Editing a nanobody against a DUF1476 protein

The target is a DUF1476 domain-containing protein from Rhodospirillaceae.

Target sequence: MSNVFDDRKKAFEAKYQHDEEQRFRLVSHRNHLFGLWAAEALGLTGADAETYARGVVEVELTARGEDAVIGRVLGDLAARGIDIGEGRLRIKLEKCQGQAEARERAHPREPF

Starting nanobody, numbered sequentially along the chain: QVQLQESGGGLEQPGGSLRLSCATSGVTSNINALGWYRQAPGKQRELVATFISGGRTLYADFVEGRFTISRDNAKNTVYLQMNGLRPEDTAVYYCHALEIPAGSPRVEDYWGQGTQVTVSS

Here is the predicted structure of the unmutated complex.
Amino acid sequence: MSNVFDDRKKAFEAKYQHDEEQRFRLVSHRNHLFGLWAAEALGLTGADAETYARGVVEVELTARGEDAVIGRVLGDLAARGIDIGEGRLRIKLEKCQGQAEARERAHPREPF
Amino acid sequence: QVQLQESGGGLEQPGGSLRLSCATSGVTSNINALGWYRQAPGKQRELVATFISGGRTLYADFVEGRFTISRDNAKNTVYLQMNGLRPEDTAVYYCHALEIPAGSPRVEDYWGQGTQVTVSS
């Protein structure tokens, strides 16, 4: 049974779901860019760099938020003696966020 | 392009079981993850279980061994077997695919329409 109140509730729920899906896409894109940068900092190239960046994206699949991704990259850098600290990683991640957002604005949702 | 369609949701009793299916099409070798998320009202969408690259699987901690992800490549279908259902498992369950094309910084993802799972309290 549909009415004005029900239509408004359905519209609100549809927007909330769309925002969640867009957030997931943006975060995944950001983490991939961040992983590619981190791979370069680790001295990885070609297929090895791509494999590393995919692994960074996979970290976010199990944990929501920046801490898991930052921790993974921080640990990998530390294991190789590379002195790039958490603060600088957060600044770089923020830049990757901006790059992902710019990409989304230039190429909005495409149909299947 | 990738298309995902879920089925198998429904109403169950605590301790009961459900098997969710996700029919897939357009899935290529560039798919980095293929699996299940859920979203309860007022909550953020969260991972349940997913296949990832290299033939590995990931499960959320709350699964606690109760759910099993599997796939049948001949039928292009991914399954989520849900055992030991609890009222807190009540949510819309979504199939999700993550694509990372080789040599590209771009990431694409795809979601199904969702299937409702309700576990009575």

Every structure here is a computed model, and every binding outcome is a prediction drawn from those models rather than a measurement.

The first step pairs L58F in CDR2 with H96F in CDR3, and the predicted call is about the same binding. Phe58 rests against the target's Thr62 as the leucine did, and Phe96 takes over the histidine's contact with the target's Phe24. The new rings appear to repeat jobs already being done. The starting design remains the parent sequence, the best so far and the base for the next edit.

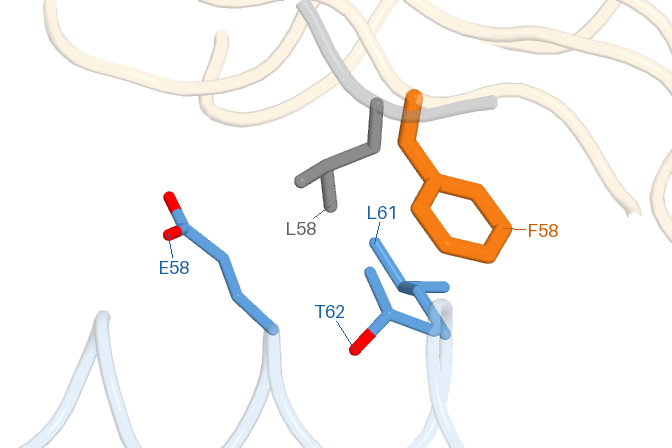
L58F beside the target's Glu58, Leu61 and Thr62, with the old side chain gray, the new one orange and target residues blue. The close-ups each come from a single predicted structure, whose polar contacts are dashed; the discussion ignores those that don't recur across predictions.

Next is N32Y in CDR1. One would expect this variant to bind far more weakly than the parent sequence. The binder's Asn32 lies against the target's Arg54, but with tyrosine there the model finds no reliable placement for the nanobody, leaving no contacts to explain the loss. The edit is dropped.

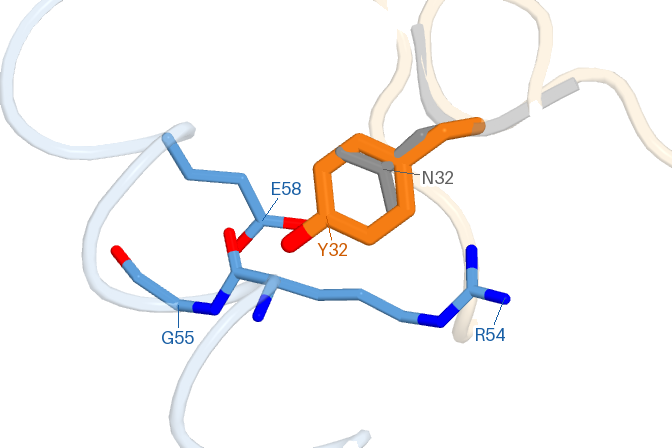
N32Y overlaid on the parent's pose, near the target's Arg54, Gly55 and Glu58.

For A33Y in CDR1 together with I100S in CDR3, the predicted verdict is greatly reduced binding. The binder's Ala33 only grazes the target's Leu61, while Ile100 nestles against the target's His32, Arg54 and Val57. The variant has no dependable pose, and this step alone cannot divide the blame. Neither edit is kept.

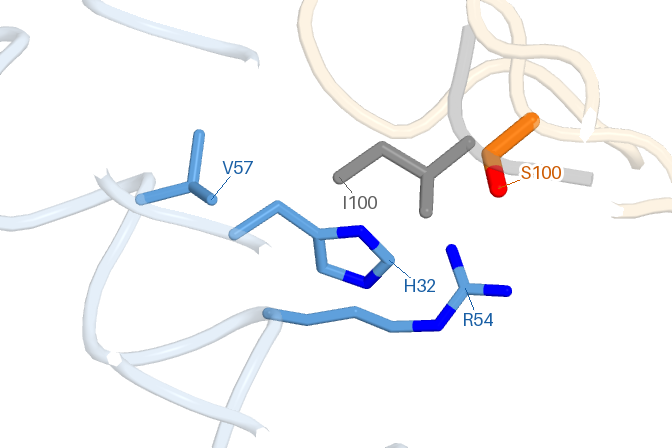
I100S overlaid on the parent's pose, with the target's His32, Arg54 and Val57.

With G103D in CDR3, predicted affinity falls sharply. The binder's Gly103 makes a backbone hydrogen bond to the target's Glu50, and the variant cannot be placed with confidence. Aspartate would bring a negative charge up to that glutamate and restrict a flexible backbone, and either could be the trouble. Glycine stays.

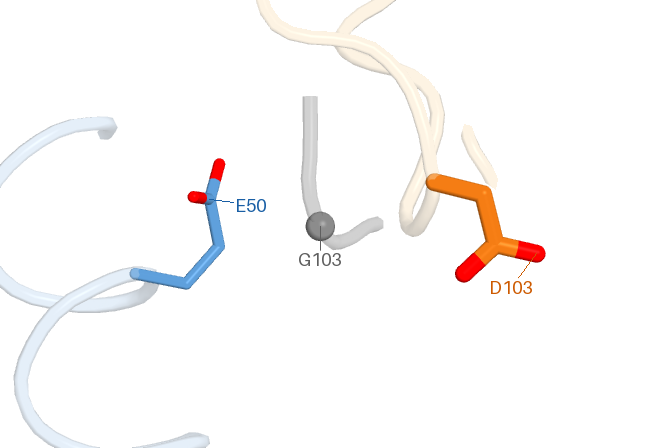
G103D next to the target's Glu50.

The next step combines N30F in CDR1 with R56G in CDR2, and the prediction is reduced binding. The binder's Asn30 has no stable contact, and phenylalanine there just brushes the target's Arg54. Gly56, meanwhile, gives up the arginine's salt bridge to the target's Glu58. That lost charge pair is the likelier cause, though it is not tested alone. Both edits are discarded.

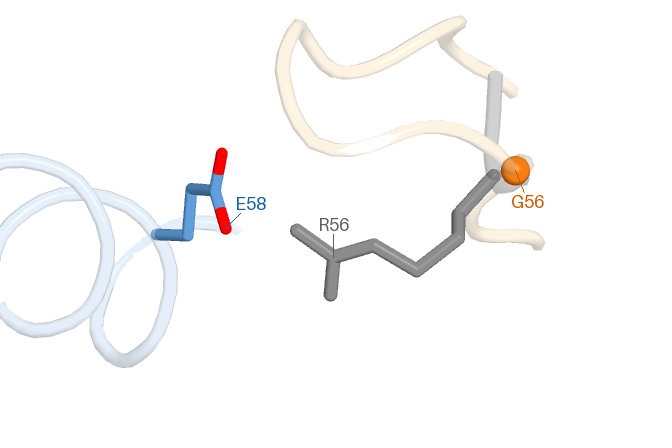
R56G beside the target's Glu58.

On its own, I100S would be expected to bind far more weakly than the parent sequence. Again no trustworthy pose emerges, so this edit is enough to cause such a loss without A33Y. Serine is probably too small and polar to replace isoleucine against the target's His32, Val57 and the hydrocarbon stretch of Arg54. Ile100 is retained.

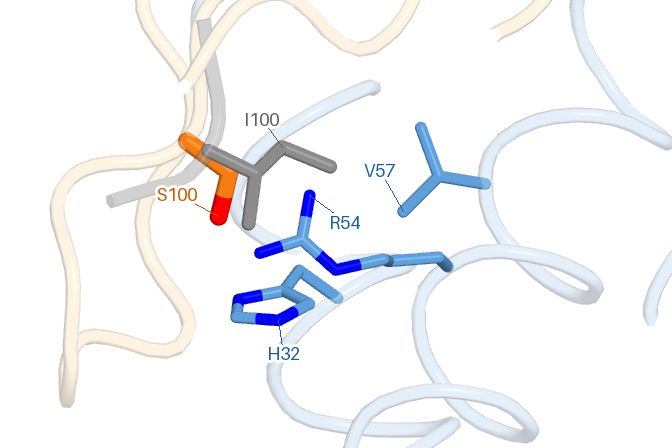
I100S superimposed on the parent's pose, among the target's His32, Arg54 and Val57.

The computed verdict on R106S with D109N, both in CDR3, is improved binding. The binder's Arg106 sits close to the target's Arg103, positive against positive, and serine replaces that pairing with a hydrogen bond. Asn109 loses the aspartate's salt bridge to the target's Arg25, but touches the target's Phe24 and hydrogen bonds to its Ser28. Relief of repulsion is a plausible explanation, although the credit belongs to the pair. Both edits enter the parent sequence.

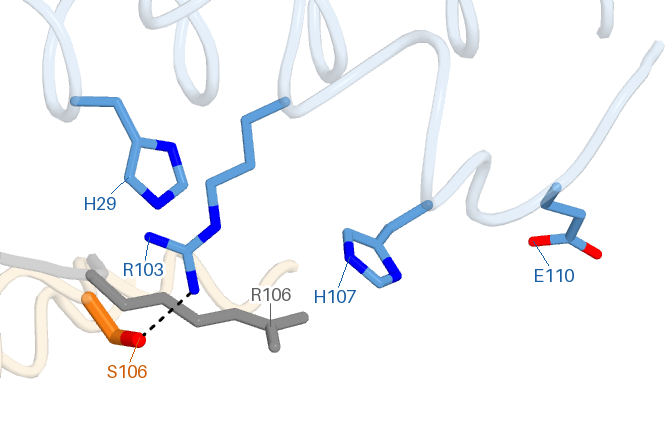
R106S with the target's His29, Arg103, His107 and Glu110.

Predicted affinity for I52N with S53D, both in CDR2, goes down. Asn52 loses the isoleucine's light contact with the target's Glu58 and Leu61. Asp53 gains a salt bridge to the target's Arg54, but puts a negative charge near Glu58, where serine made a hydrogen bond. The binder's Arg56 also loses its salt bridge to that glutamate. The disruption around Glu58 seems to outweigh the gain, and the pair is set aside.

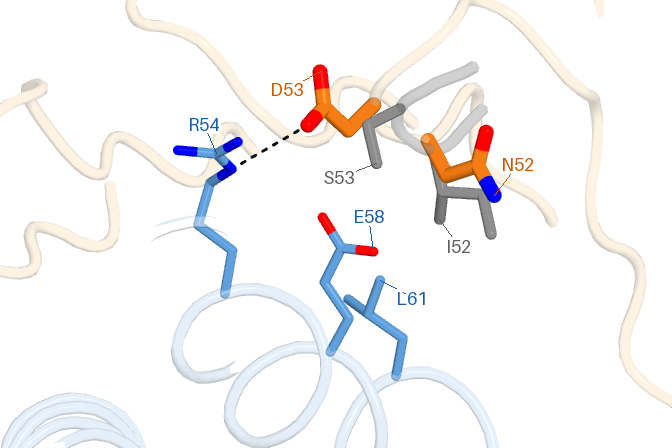
S53D and I52N near the target's Arg54, Glu58 and Leu61.

V107Y in CDR3 comes next, and the predicted call is much weaker binding. The binder's Val107 tucks against the target's Ser28, His29 and His32, with a backbone hydrogen bond to His29. Tyrosine leaves the model without a convincing pose, perhaps because this spot on the helix suits only a compact side chain. Valine stays.

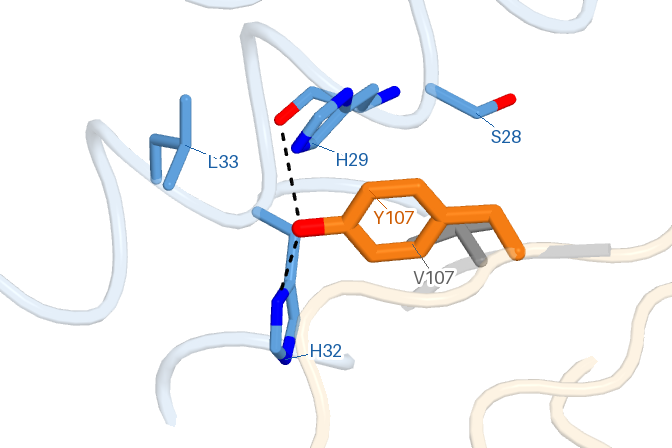
V107Y with the target's Ser28, His29, His32 and Leu33.

One would expect S53N in CDR2 plus V107R in CDR3 to bind far more weakly than the parent sequence. Asn53 loses the serine's hydrogen bond to the target's Glu58. Arg107 looks well connected, reaching the target's Val57 and hydrogen bonding to its His32, but the binder's Ile100 loses touch with His32 and its Gln44 leaves the target's Arg64. The long arginine may displace its neighbors, though S53N could also contribute. Neither edit survives.

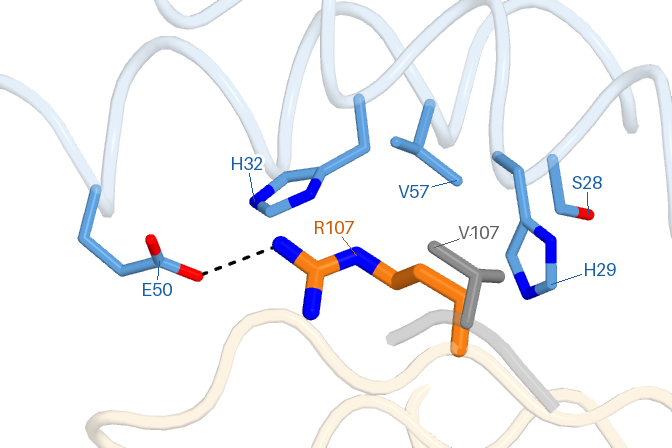
V107R among the target's Ser28, His29, His32, Glu50 and Val57.

On L58H in CDR2, the predicted verdict is improved binding. Histidine keeps the leucine's contact with the target's Thr62 and adds a hydrogen bond to that residue's backbone, while the binder's Leu47 slips away from the target's Leu61 and Thr62. The polar ring likely helps by offering a bond that neither leucine nor the earlier phenylalanine can make. L58H joins the parent sequence.

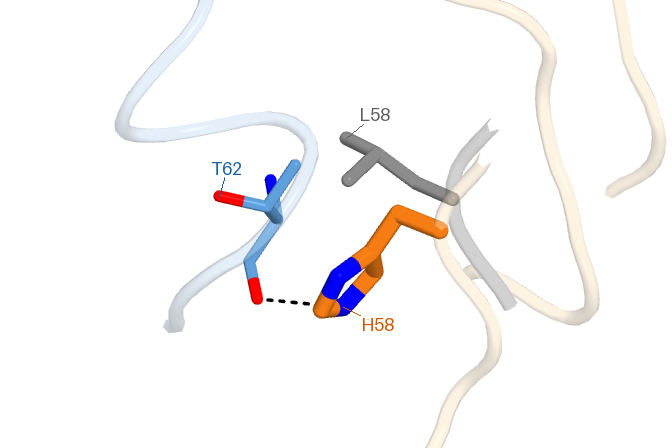
L58H against the target's Thr62.

Predicted affinity for I52T in CDR2 drops steeply. The binder's Ile52 leans on the target's Glu58, whereas the shorter threonine only skims Glu58 and Leu61. Together with the earlier asparagine, this suggests a need for nonpolar bulk, although the small change in contacts hardly accounts for so large a loss. Isoleucine is kept.

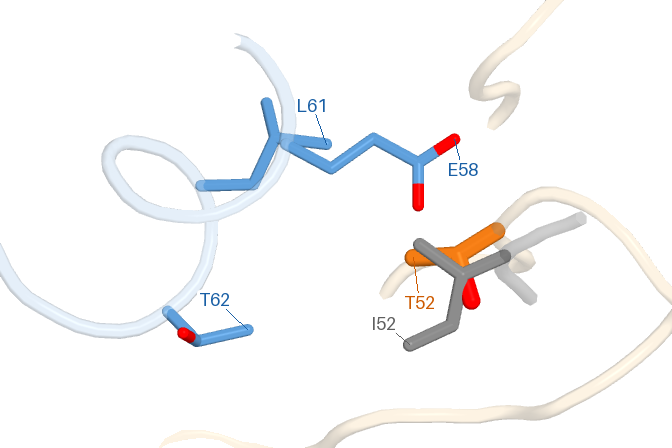
I52T near the target's Glu58, Leu61 and Thr62.

This step makes N109Y in CDR3, and the prediction is greatly reduced binding. Tyrosine lies against the target's Phe24 and Arg25 but gives up the asparagine's hydrogen bond to Ser28. The binder's Ser53 and Ile100 gain backbone hydrogen bonds, while its Gly103 loses the one to the target's Glu50. The large ring may shift how the loop sits. Asn109 remains.

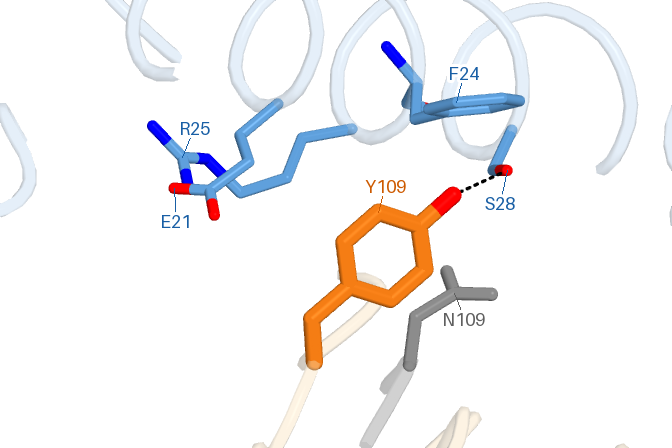
N109Y with the target's Glu21, Phe24, Arg25 and Ser28.

With P105F in CDR3, one would expect binding about as tight as that of the parent sequence. The binder's Pro105 lightly touches the target's His32 and Arg103. Phenylalanine reaches the target's Leu36 and makes a backbone hydrogen bond to Arg103. The position seems to have room for a ring, but the contacts do not say why the additions bring no gain. The edit is not carried forward.

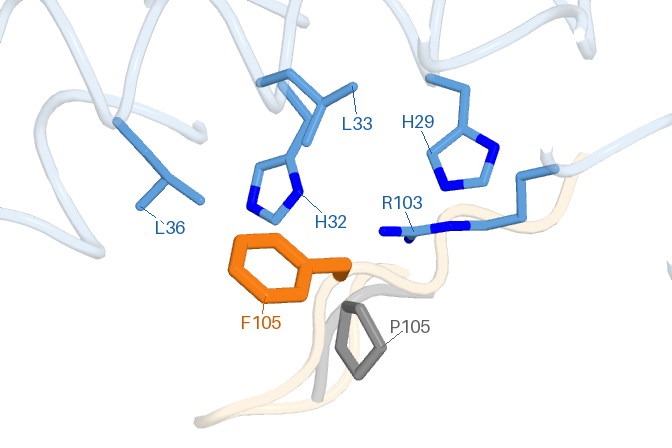
P105F among the target's His29, His32, Leu33, Leu36 and Arg103.

The computed verdict on I100N in CDR3 is reduced binding. Asparagine holds on to the target's Arg54 but loses the isoleucine's contacts with His32 and Val57. The loss is milder than serine's on an earlier parent, and both results suggest that this patch prefers a hydrophobic side chain. Ile100 stays.

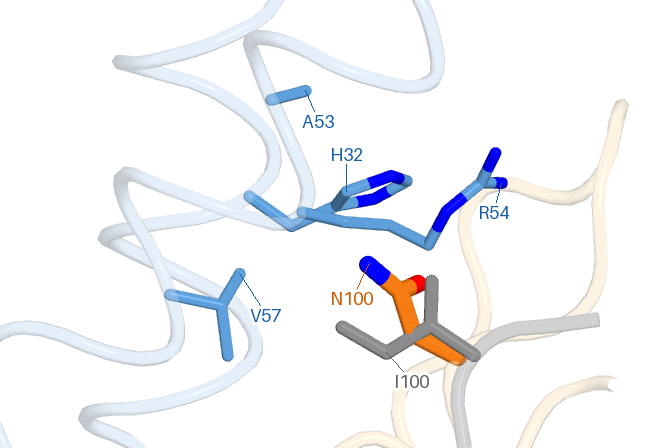
I100N with the target's His32, Ala53, Arg54 and Val57.

N32Y returns, now on a parent sequence carrying L58H, R106S and D109N, and predicted affinity goes up. The binder's Asn32 makes only glancing contact with the target's Arg54 and Glu58, whereas tyrosine lies against both and hydrogen bonds to Glu58. The binder's Ser53 loses its own bond to Glu58, and Ile100 regains a backbone bond to Arg54.

The same edit was predicted to be very harmful on the starting design. Perhaps the intervening edits settle the nanobody enough for the ring to be useful, though the contacts do not establish this. An edit's effect can depend on the sequence around it, and this time N32Y is adopted.

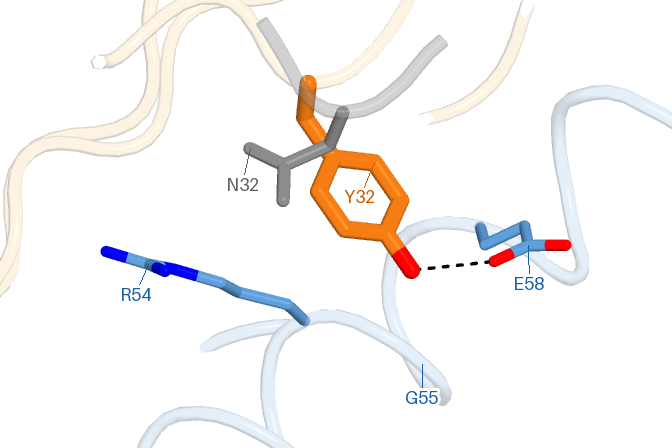
N32Y beside the target's Arg54, Gly55 and Glu58.

For T57I in CDR2, the predicted call is essentially unchanged binding. Neither threonine nor isoleucine makes a lasting contact with the target, so the added hydrophobic surface presumably has nothing to act on. The parent sequence keeps Thr57.

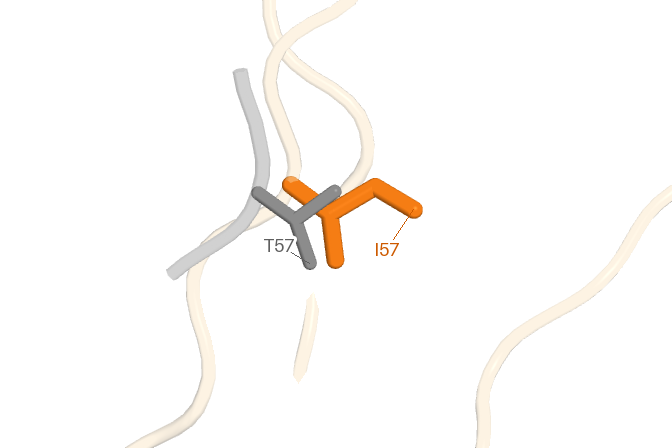
T57I, with no target residue close enough to draw.

One would expect I100E with G103Y, both in CDR3, to bind far more weakly than the parent sequence. The nanobody shifts its pose, and Glu100 forms a salt bridge with the target's Arg88 in place of the isoleucine's contacts with His32, Arg54 and Val57. The binder's Tyr103 finds no steady partner, so the backbone bond to the target's Glu50 is gone, as is the bond from the binder's Tyr32 to the target's Glu58. Both edited positions have proved sensitive before, so either could be responsible. The pair is rejected.

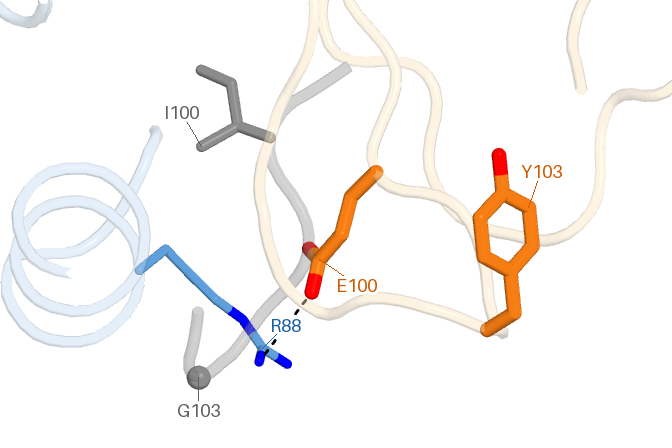
I100E and G103Y, with the old binder overlaid on the new pose and the target's Arg88 drawn.

The best design overall carries N32Y, L58H, R106S and D109N. It has a confidently modeled interface and is predicted to bind far better than the starting nanobody.

Final sequence: QVQLQESGGGLEQPGGSLRLSCATSGVTSNIYALGWYRQAPGKQRELVATFISGGRTHYADFVEGRFTISRDNAKNTVYLQMNGLRPEDTAVYYCHALEIPAGSPSVENYWGQGTQVTVSS

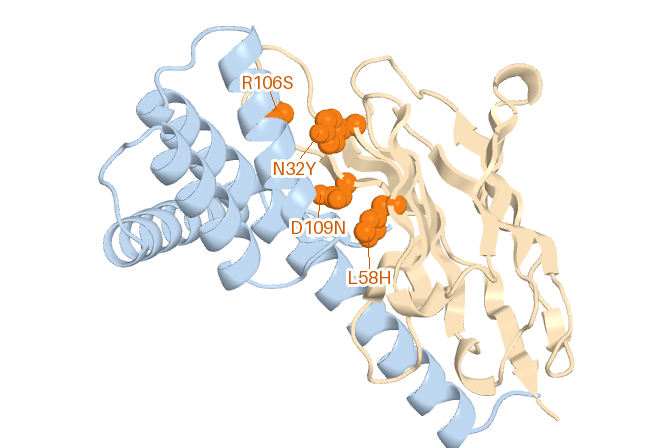
The whole final complex, with the target pale blue, the binder pale orange and the side chains that differ from the start as orange spheres.

For this target, the predictions favor a CDR3 that fits closely against the helices. That means hydrophobic Ile100 against the target's His32, Arg54 and Val57, compact Val107 against its Ser28 and His32, and Gly103 with its backbone bonded to the target's Glu50. Small neutral polar residues at binder positions 106 and 109 are favored as a pair.

Around the target's Glu58, the models favor the binder's nonpolar Ile52, positive Arg56 and, once the other retained edits are present, Tyr32. The binder's His58 suits the target's Thr62, although its hydrogen bond does not persist in the final model. The framework also carries part of the interface, with Tyr37, Arg45 and Trp111 meeting the target's Phe24 and Arg45 forming a salt bridge to its Glu21, but none of these was edited.

The predictions argue against polar replacements at binder positions 52 and 100, bulky side chains at 107 and 109, and giving up glycine at 103. They also suggest, less directly, keeping negative charge away from the target's Glu50 and Glu58, and positive charge away from its Arg103.